The binder covers a surface of bacterial S-adenosylhomocysteine hydrolase formed by two short strands, the loops between and after them, and a second loop region, with helical residues at the margins. This surface mixes hydrophobic side chains with arginines and exposed backbone groups.

Target sequence: MTINRRVQTRVKRSKGSVFLRSDFKDIADYDQVGRALRELVREGLLIKIGYGLYARARINRITGNVMADNPSGPDGVVIEAMEKLGVEYQLDDLSRMNLSGDITQIPAKVKIIPKSTRFTRKIAIGTQFVNAV

Starting 65-residue minibinder: SLEEFLKRQRRYAEAQEDPEVRKLMLEVLDAVEKGDEKKIPKLFDKIVKIIGSGRFEHQVLFELN

Predicted starting complex, target first:
Amino acid sequence: MTINRRVQTRVKRSKGSVFLRSDFKDIADYDQVGRALRELVREGLLIKIGYGLYARARINRITGNVMADNPSGPDGVVIEAMEKLGVEYQLDDLSRMNLSGDITQIPAKVKIIPKSTRFTRKIAIGTQFVNAV
Amino acid sequence: SLEEFLKRQRRYAEAQEDPEVRKLMLEVLDAVEKGDEKKIPKLFDKIVKIIGSGRFEHQVLFELN
Repeated sequence: MTINRRVQTRVKRSKGSVFLRSDFKDIADYDQVGRALRELVREGLLIKIGYGLYARARINRITGNVMADNPSGPDGVVIEAMEKLGVEYQLDDLSRMNLSGDITQIPAKVKIIPKSTRFTRKIAIGTQFVNAV
Repeated sequence: SLEEFLKRQRRYAEAQEDPEVRKLMLEVLDAVEKGDEKKIPKLFDKIVKIIGSGRFEHQVLFELN
């Protein structure tokens, strides 16, 4: 089984939807893993969301566009990435209240804010971002 | 279930302040319920032009795929 197929299989079978490049260091060396991940992005099976950060993706049969393979979309992807990086974050009041069940209203935009100003990594997918424009 | 998904999304659509966005979102959900997938991309093009891509579009498309 090729390096690309081994990486793809792990991506497809994972419970989580966010992957670090280092998650694949048992399969191949740094450069070979990097090439495999870039190929999966070209194929629409991953979205690159930051340096060494990728989200599982699929092609949407209705529109033909690449979309996150996460039921919460870009919001869920960024939250999962923050948790995977071990970075504490806070949500705006409406988003936090919605997640806790205090309100049923869904905010128009979920704000995800790192608690530390020392966290400078850029994460972006769709219209959701951390430390990016 | 599809019924519970549609109930939740109709509540969200009804809460939209912009009457045109509210109308278009309800039309998307009607098309989902009837299985009329041909209308859905055109309706989303209209919604995106007003408020951009967002959570509603993602959740509907995710449910259909």

All structures and binding effects described here were predicted computationally, and none was measured. Each variant was built on the best design so far, called the parent, and its changes were discarded unless stated otherwise. Target residues are labelled as such; all others belong to the binder.

## Variant 1

P41→K + I51→E, both in helix 3, strengthened the modelled interaction, and this variant became the parent. Unlike the starting design, it could be placed confidently on the target. K41 grazed target I62 and T63, while E51 made no lasting contact. Removing a proline may have steadied the helix, although the changes were not tested separately.

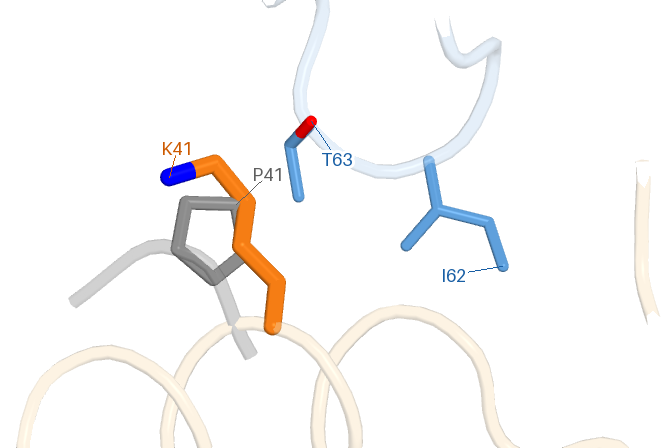
P41→K, with the old side chain in gray, the new one in orange, and target I62 and T63 in blue. Only one of the repeated predictions is pictured each time, with dashes for its possible hydrogen bonds; the text counts only contacts that most of the models share.

## Variant 2

With G54→Q + R55→K + L61→Y, the modelled interaction became weaker. In the parent's helix 4, R55 formed a salt bridge with target D75, and L61 lay against target N60, I62, T63 and M67. Loop residue G54 had no stable partner. The variant could not be placed reliably, leaving the cause unresolved.

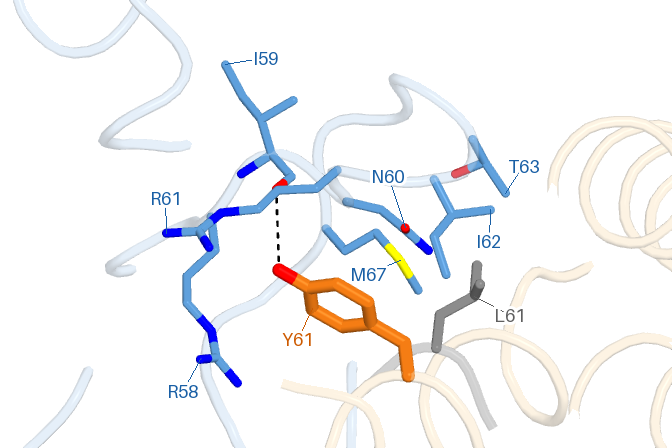
L61→Y, shown with target N60, I62, T63 and M67.

## Variant 3

L61→Y + F62→Y in helix 4 weakened the modelled interaction. Next to L61, the parent's F62 had rested against target R58, M67, D69, N70 and P71. No dependable binding arrangement emerged to show what the tyrosines did.

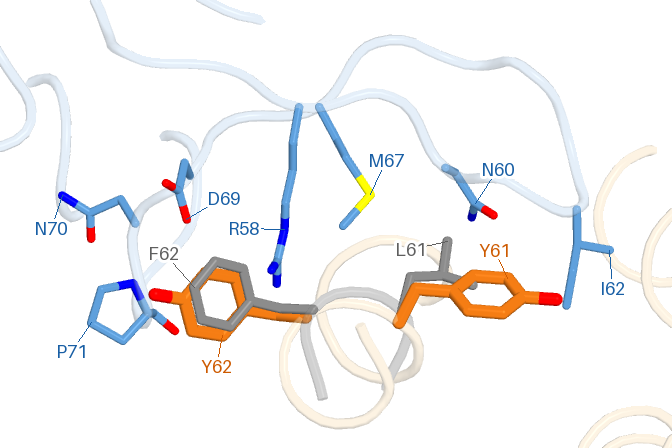
L61→Y + F62→Y, with target R58, I62, M67 and P71.

## Variant 4

E17→P + F62→Y left the modelled interaction essentially unchanged. Proline gave up loop residue E17's slight contact with target Q105. Y62 kept the phenylalanine's partners except target M67, suggesting that this partly polar patch accepts either ring.

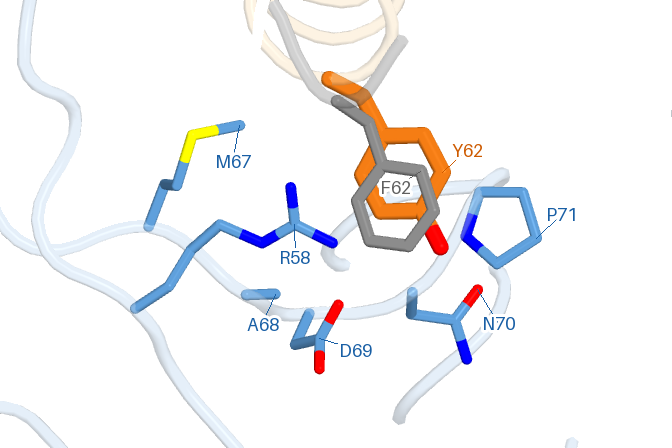
F62→Y, with target R58 and M67 through P71.

## Variant 5

The modelled interaction was weaker after Y12→R + E37→R + R55→V + N65→S. In the parent, Y12 in helix 1 met target I106, E37 in helix 3 paired with target R61, and terminal N65 touched target R58 and N60. Reversing the charge at 37 and removing the R55 salt bridge may have contributed, but the variant's placement was uncertain.

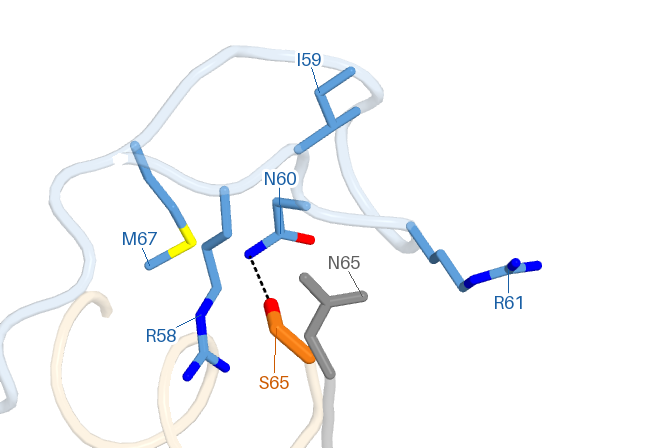
N65→S, with target R58, N60 and R61.

## Variant 6

E17→P + F62→L made the modelled interaction much weaker, with no reliable placement. Only position 62 differed from variant 4, suggesting that in this setting leucine could not replace a broad ring against target R58 and D69 through P71.

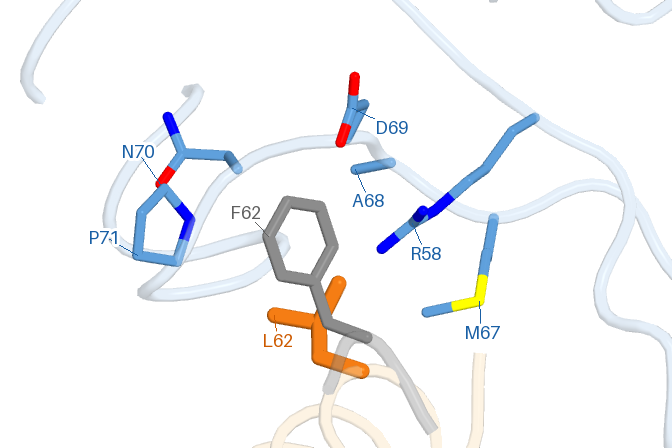
F62→L, with target R58, D69, N70 and P71.

## Variant 7

E37→K + K41→M + R55→L gave a weaker modelled interaction. The changes removed the side chains that paired with target R61 and D75, along with the lysine near target I62. K37 might have repelled target R61, but the bound geometry was too uncertain to tell.

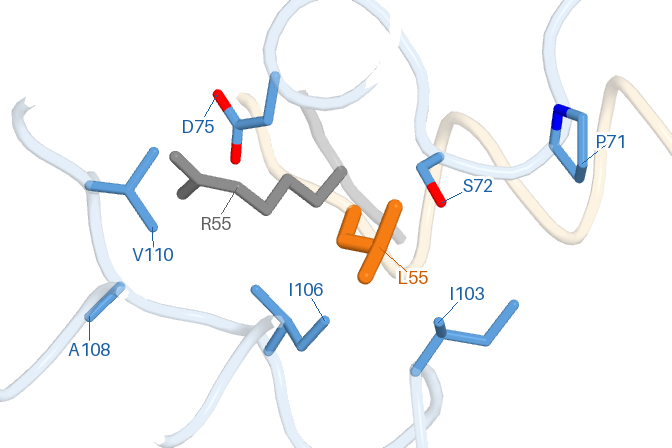
R55→L, with target D75, A108 and V110.

## Variant 8

After E17→T + F62→L + N65→Q, the modelled interaction was about as strong as before. The binder shifted, leaving L62 and Q65 only brushing target R58 and breaking the R55 salt bridge. Meanwhile, T17 hydrogen-bonded to the backbone of target I106 and A108, and A15 to that of target I106. These gains may have offset the losses, which could explain why L62 was tolerated here.

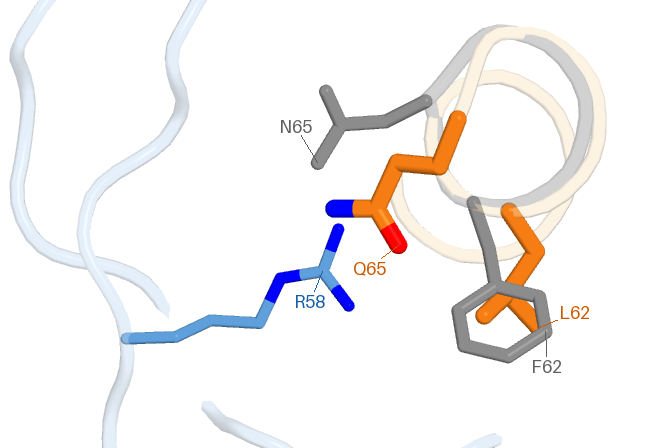
F62→L + N65→Q near target R58, with the old binder laid onto the new pose.

## Variant 9

The loop changes Q16→M + G52→Q greatly weakened the modelled interaction. Q16 and G52 had only skimmed target I106 and T127, respectively, and the variant had no trustworthy placement. Such light contacts did not explain so large an effect.

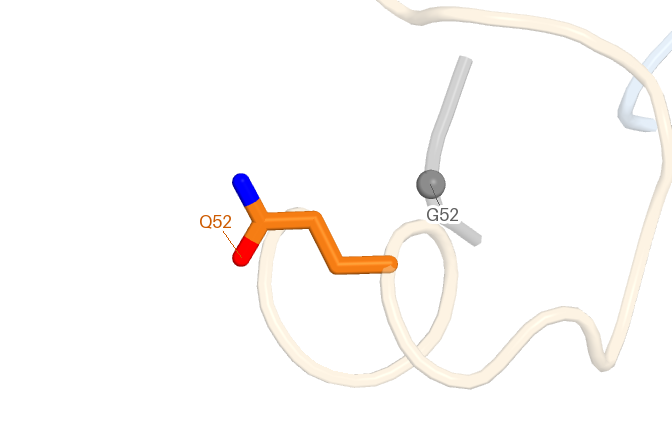
G52→Q, with the variant laid onto the parent's pose and no target residue close enough to draw.

## Variant 10

E57→N + L64→W, both in helix 4, produced a weaker modelled interaction. E57 had lightly touched target T63, while L64 lay against target I62 and hydrogen-bonded through its backbone to target R61. Tryptophan may have been too bulky, though no reliable complex was available to show this.

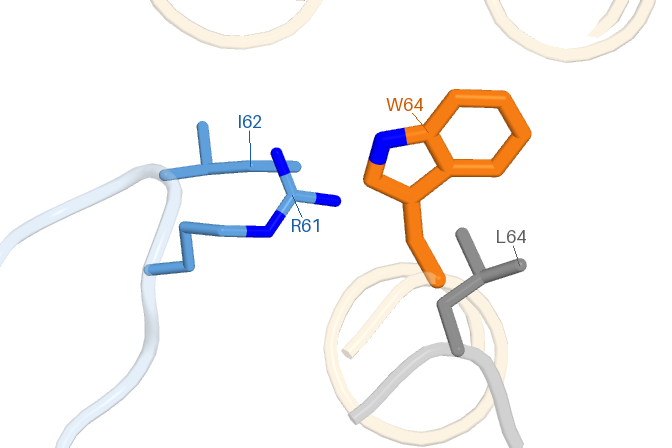
L64→W, with target R61 and I62.

## Variant 11

With E17→P + L61→Y + F62→Y, the modelled interaction became much stronger, and all three changes were carried forward. Y61 kept the leucine's partners, Y62 met the same residues as in variant 4, and P17 had no persistent contact. Elsewhere, Y12 reached target T104 and N65 hydrogen-bonded to target N60, while H58 lost target M67.

Only Y61 distinguished this variant from variant 4, and only P17 distinguished it from variant 3, so each helped when the other two changes were present. Proline may have restrained its loop in a way that let the larger ring seat well, but the contacts did not establish this.

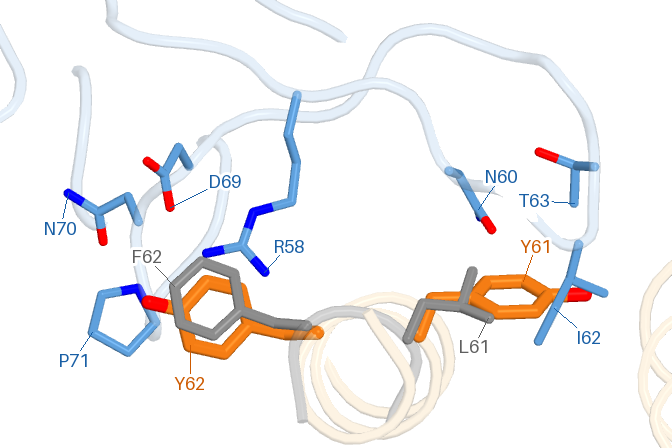
L61→Y + F62→Y, with target R58, N60, I62, T63 and D69 through P71.

## Variant 12

Q16→L + H58→F + N65→H sharply weakened the modelled interaction and left the placement uncertain. In the parent, Q16 hydrogen-bonded to the backbone of target T104 and I106, H58 in helix 4 to that of target N70 and G73, and N65 to that of target R61. Leucine and phenylalanine side chains cannot form such bonds, a plausible part of the loss.

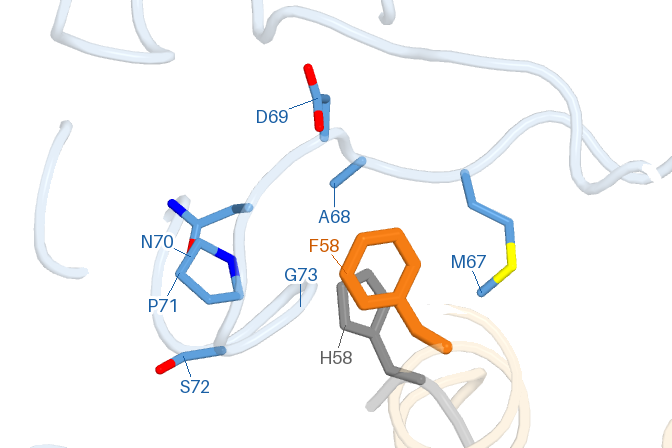
H58→F, with target A68, N70 and G73.

## Variant 13

The modelled interaction weakened with E14→R + E51→L + H58→Y + Y62→H. Y58 lay against target G73 and P74 without the histidine's hydrogen bonds, while H62 bonded to target R58 but lost target D69. E51's contact with target I106 and the R55 salt bridge also disappeared. Position 14 in helix 1 stayed out of contact, and no single loss could be held responsible.

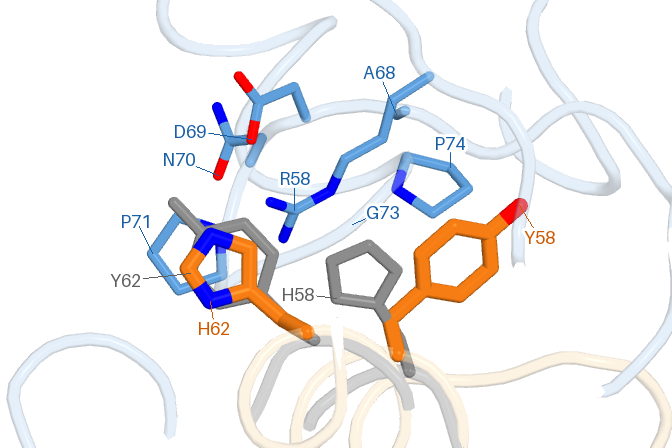
H58→Y + Y62→H, with target R58, N70, P71, G73 and P74.

## Variant 14

I47→Y + V48→S + E51→I + R55→K yielded a stronger modelled interaction and became the parent. In helix 3, positions 47 and 48 remained without stable contacts, and I51 only grazed target I106. K55 exchanged the salt bridge to target D75 for a hydrogen bond to the backbone of target N98. That exchange may have helped, but it was not isolated, and K55 had also appeared in the weaker variant 2.

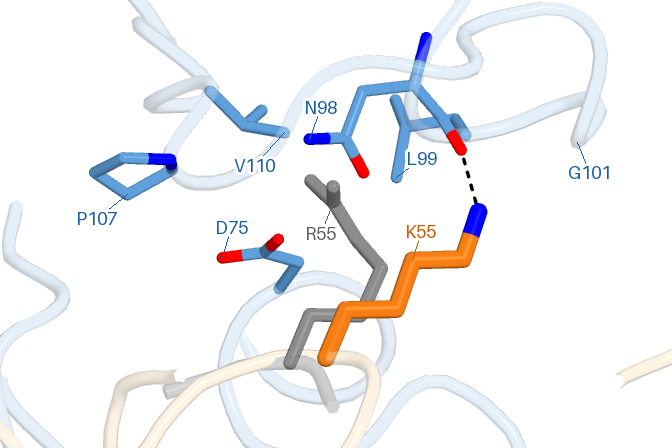
R55→K, with target D75 and N98.

## Variant 15

The reversions P17→E + K55→R + Y61→L made the modelled interaction far weaker. R55 regained target D75 and L61 kept the tyrosine's partners, but E17 touched target Q105 more lightly than P17 had. Q16 lost target Q105 and its hydrogen bond to target I106, and N65 lost its bond to target R58. This was consistent with P17 and Y61 helping to position nearby residues.

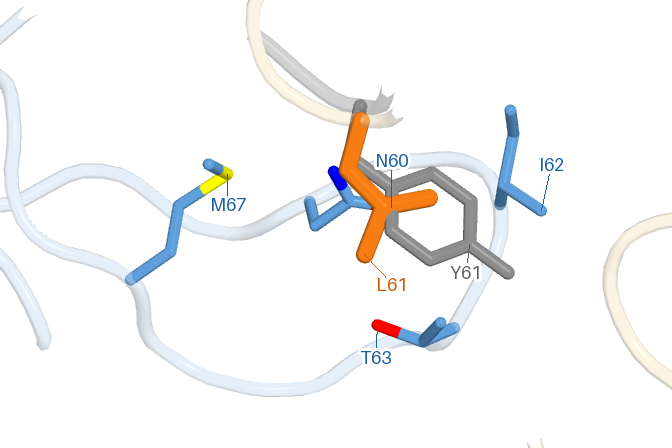
Y61→L, with target N60, I62, T63 and M67.

## Variant 16

K41→P + K55→R + H58→Y + V60→I led to a much weaker modelled interaction. P41 kept target I62 but lost target T63, R55 returned to target D75, and position 60 in helix 4 remained uninvolved. Y58 packed more broadly, yet the hydrogen bonds from both H58 and Q16 to the target backbone vanished. Extra packing and a salt bridge apparently did not compensate.

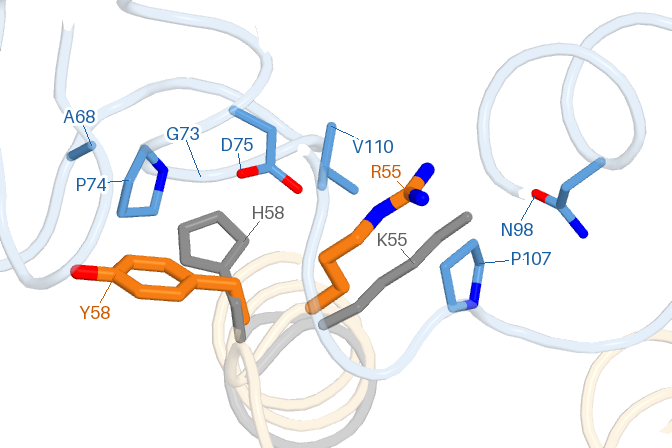
H58→Y + K55→R, with target A68, G73, P74, D75 and N98.

## Final design

Variant 14 was the best overall, with a confidently predicted interface and a much stronger modelled interaction than the start. It carried E17→P + P41→K + I47→Y + V48→S + R55→K + L61→Y + F62→Y, with position 51 restored to isoleucine.

Final sequence: SLEEFLKRQRRYAEAQPDPEVRKLMLEVLDAVEKGDEKKIKKLFDKYSKIIGSGKFEHQVYYELN

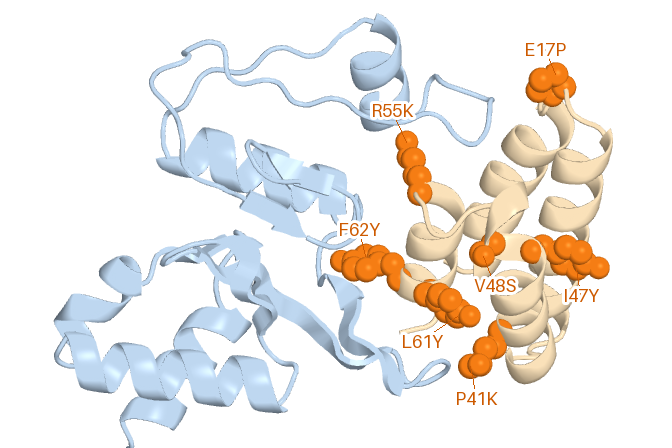
The final complex, with the target in pale blue, the binder in pale orange, and side chains that differ from the start as orange spheres.

## What the predictions favored

Helix 4 carried much of the interface. The predictions favored tyrosine at 61 against target N60, I62, T63 and M67, provided it came with P17 and Y62, and an aromatic ring at 62 against target R58 and D69 through P71. They also favored polar side chains able to bond to exposed target backbone: Q16, H58, N65 and, more tentatively, K55. Acidic E37 complemented target R61, K41 and L64 covered target I62, and hydrophobic M25 and F56 covered target I106. The salt bridge to target D75 was dispensable.

The predictions disfavored variants with hydrophobic residues at 16, positive charge at 37, proline at 41, phenylalanine or tyrosine at 58, or tryptophan at 64, although each was tested alongside other changes. Leucine at 62 was tolerated only when the binder shifted and gained contacts elsewhere.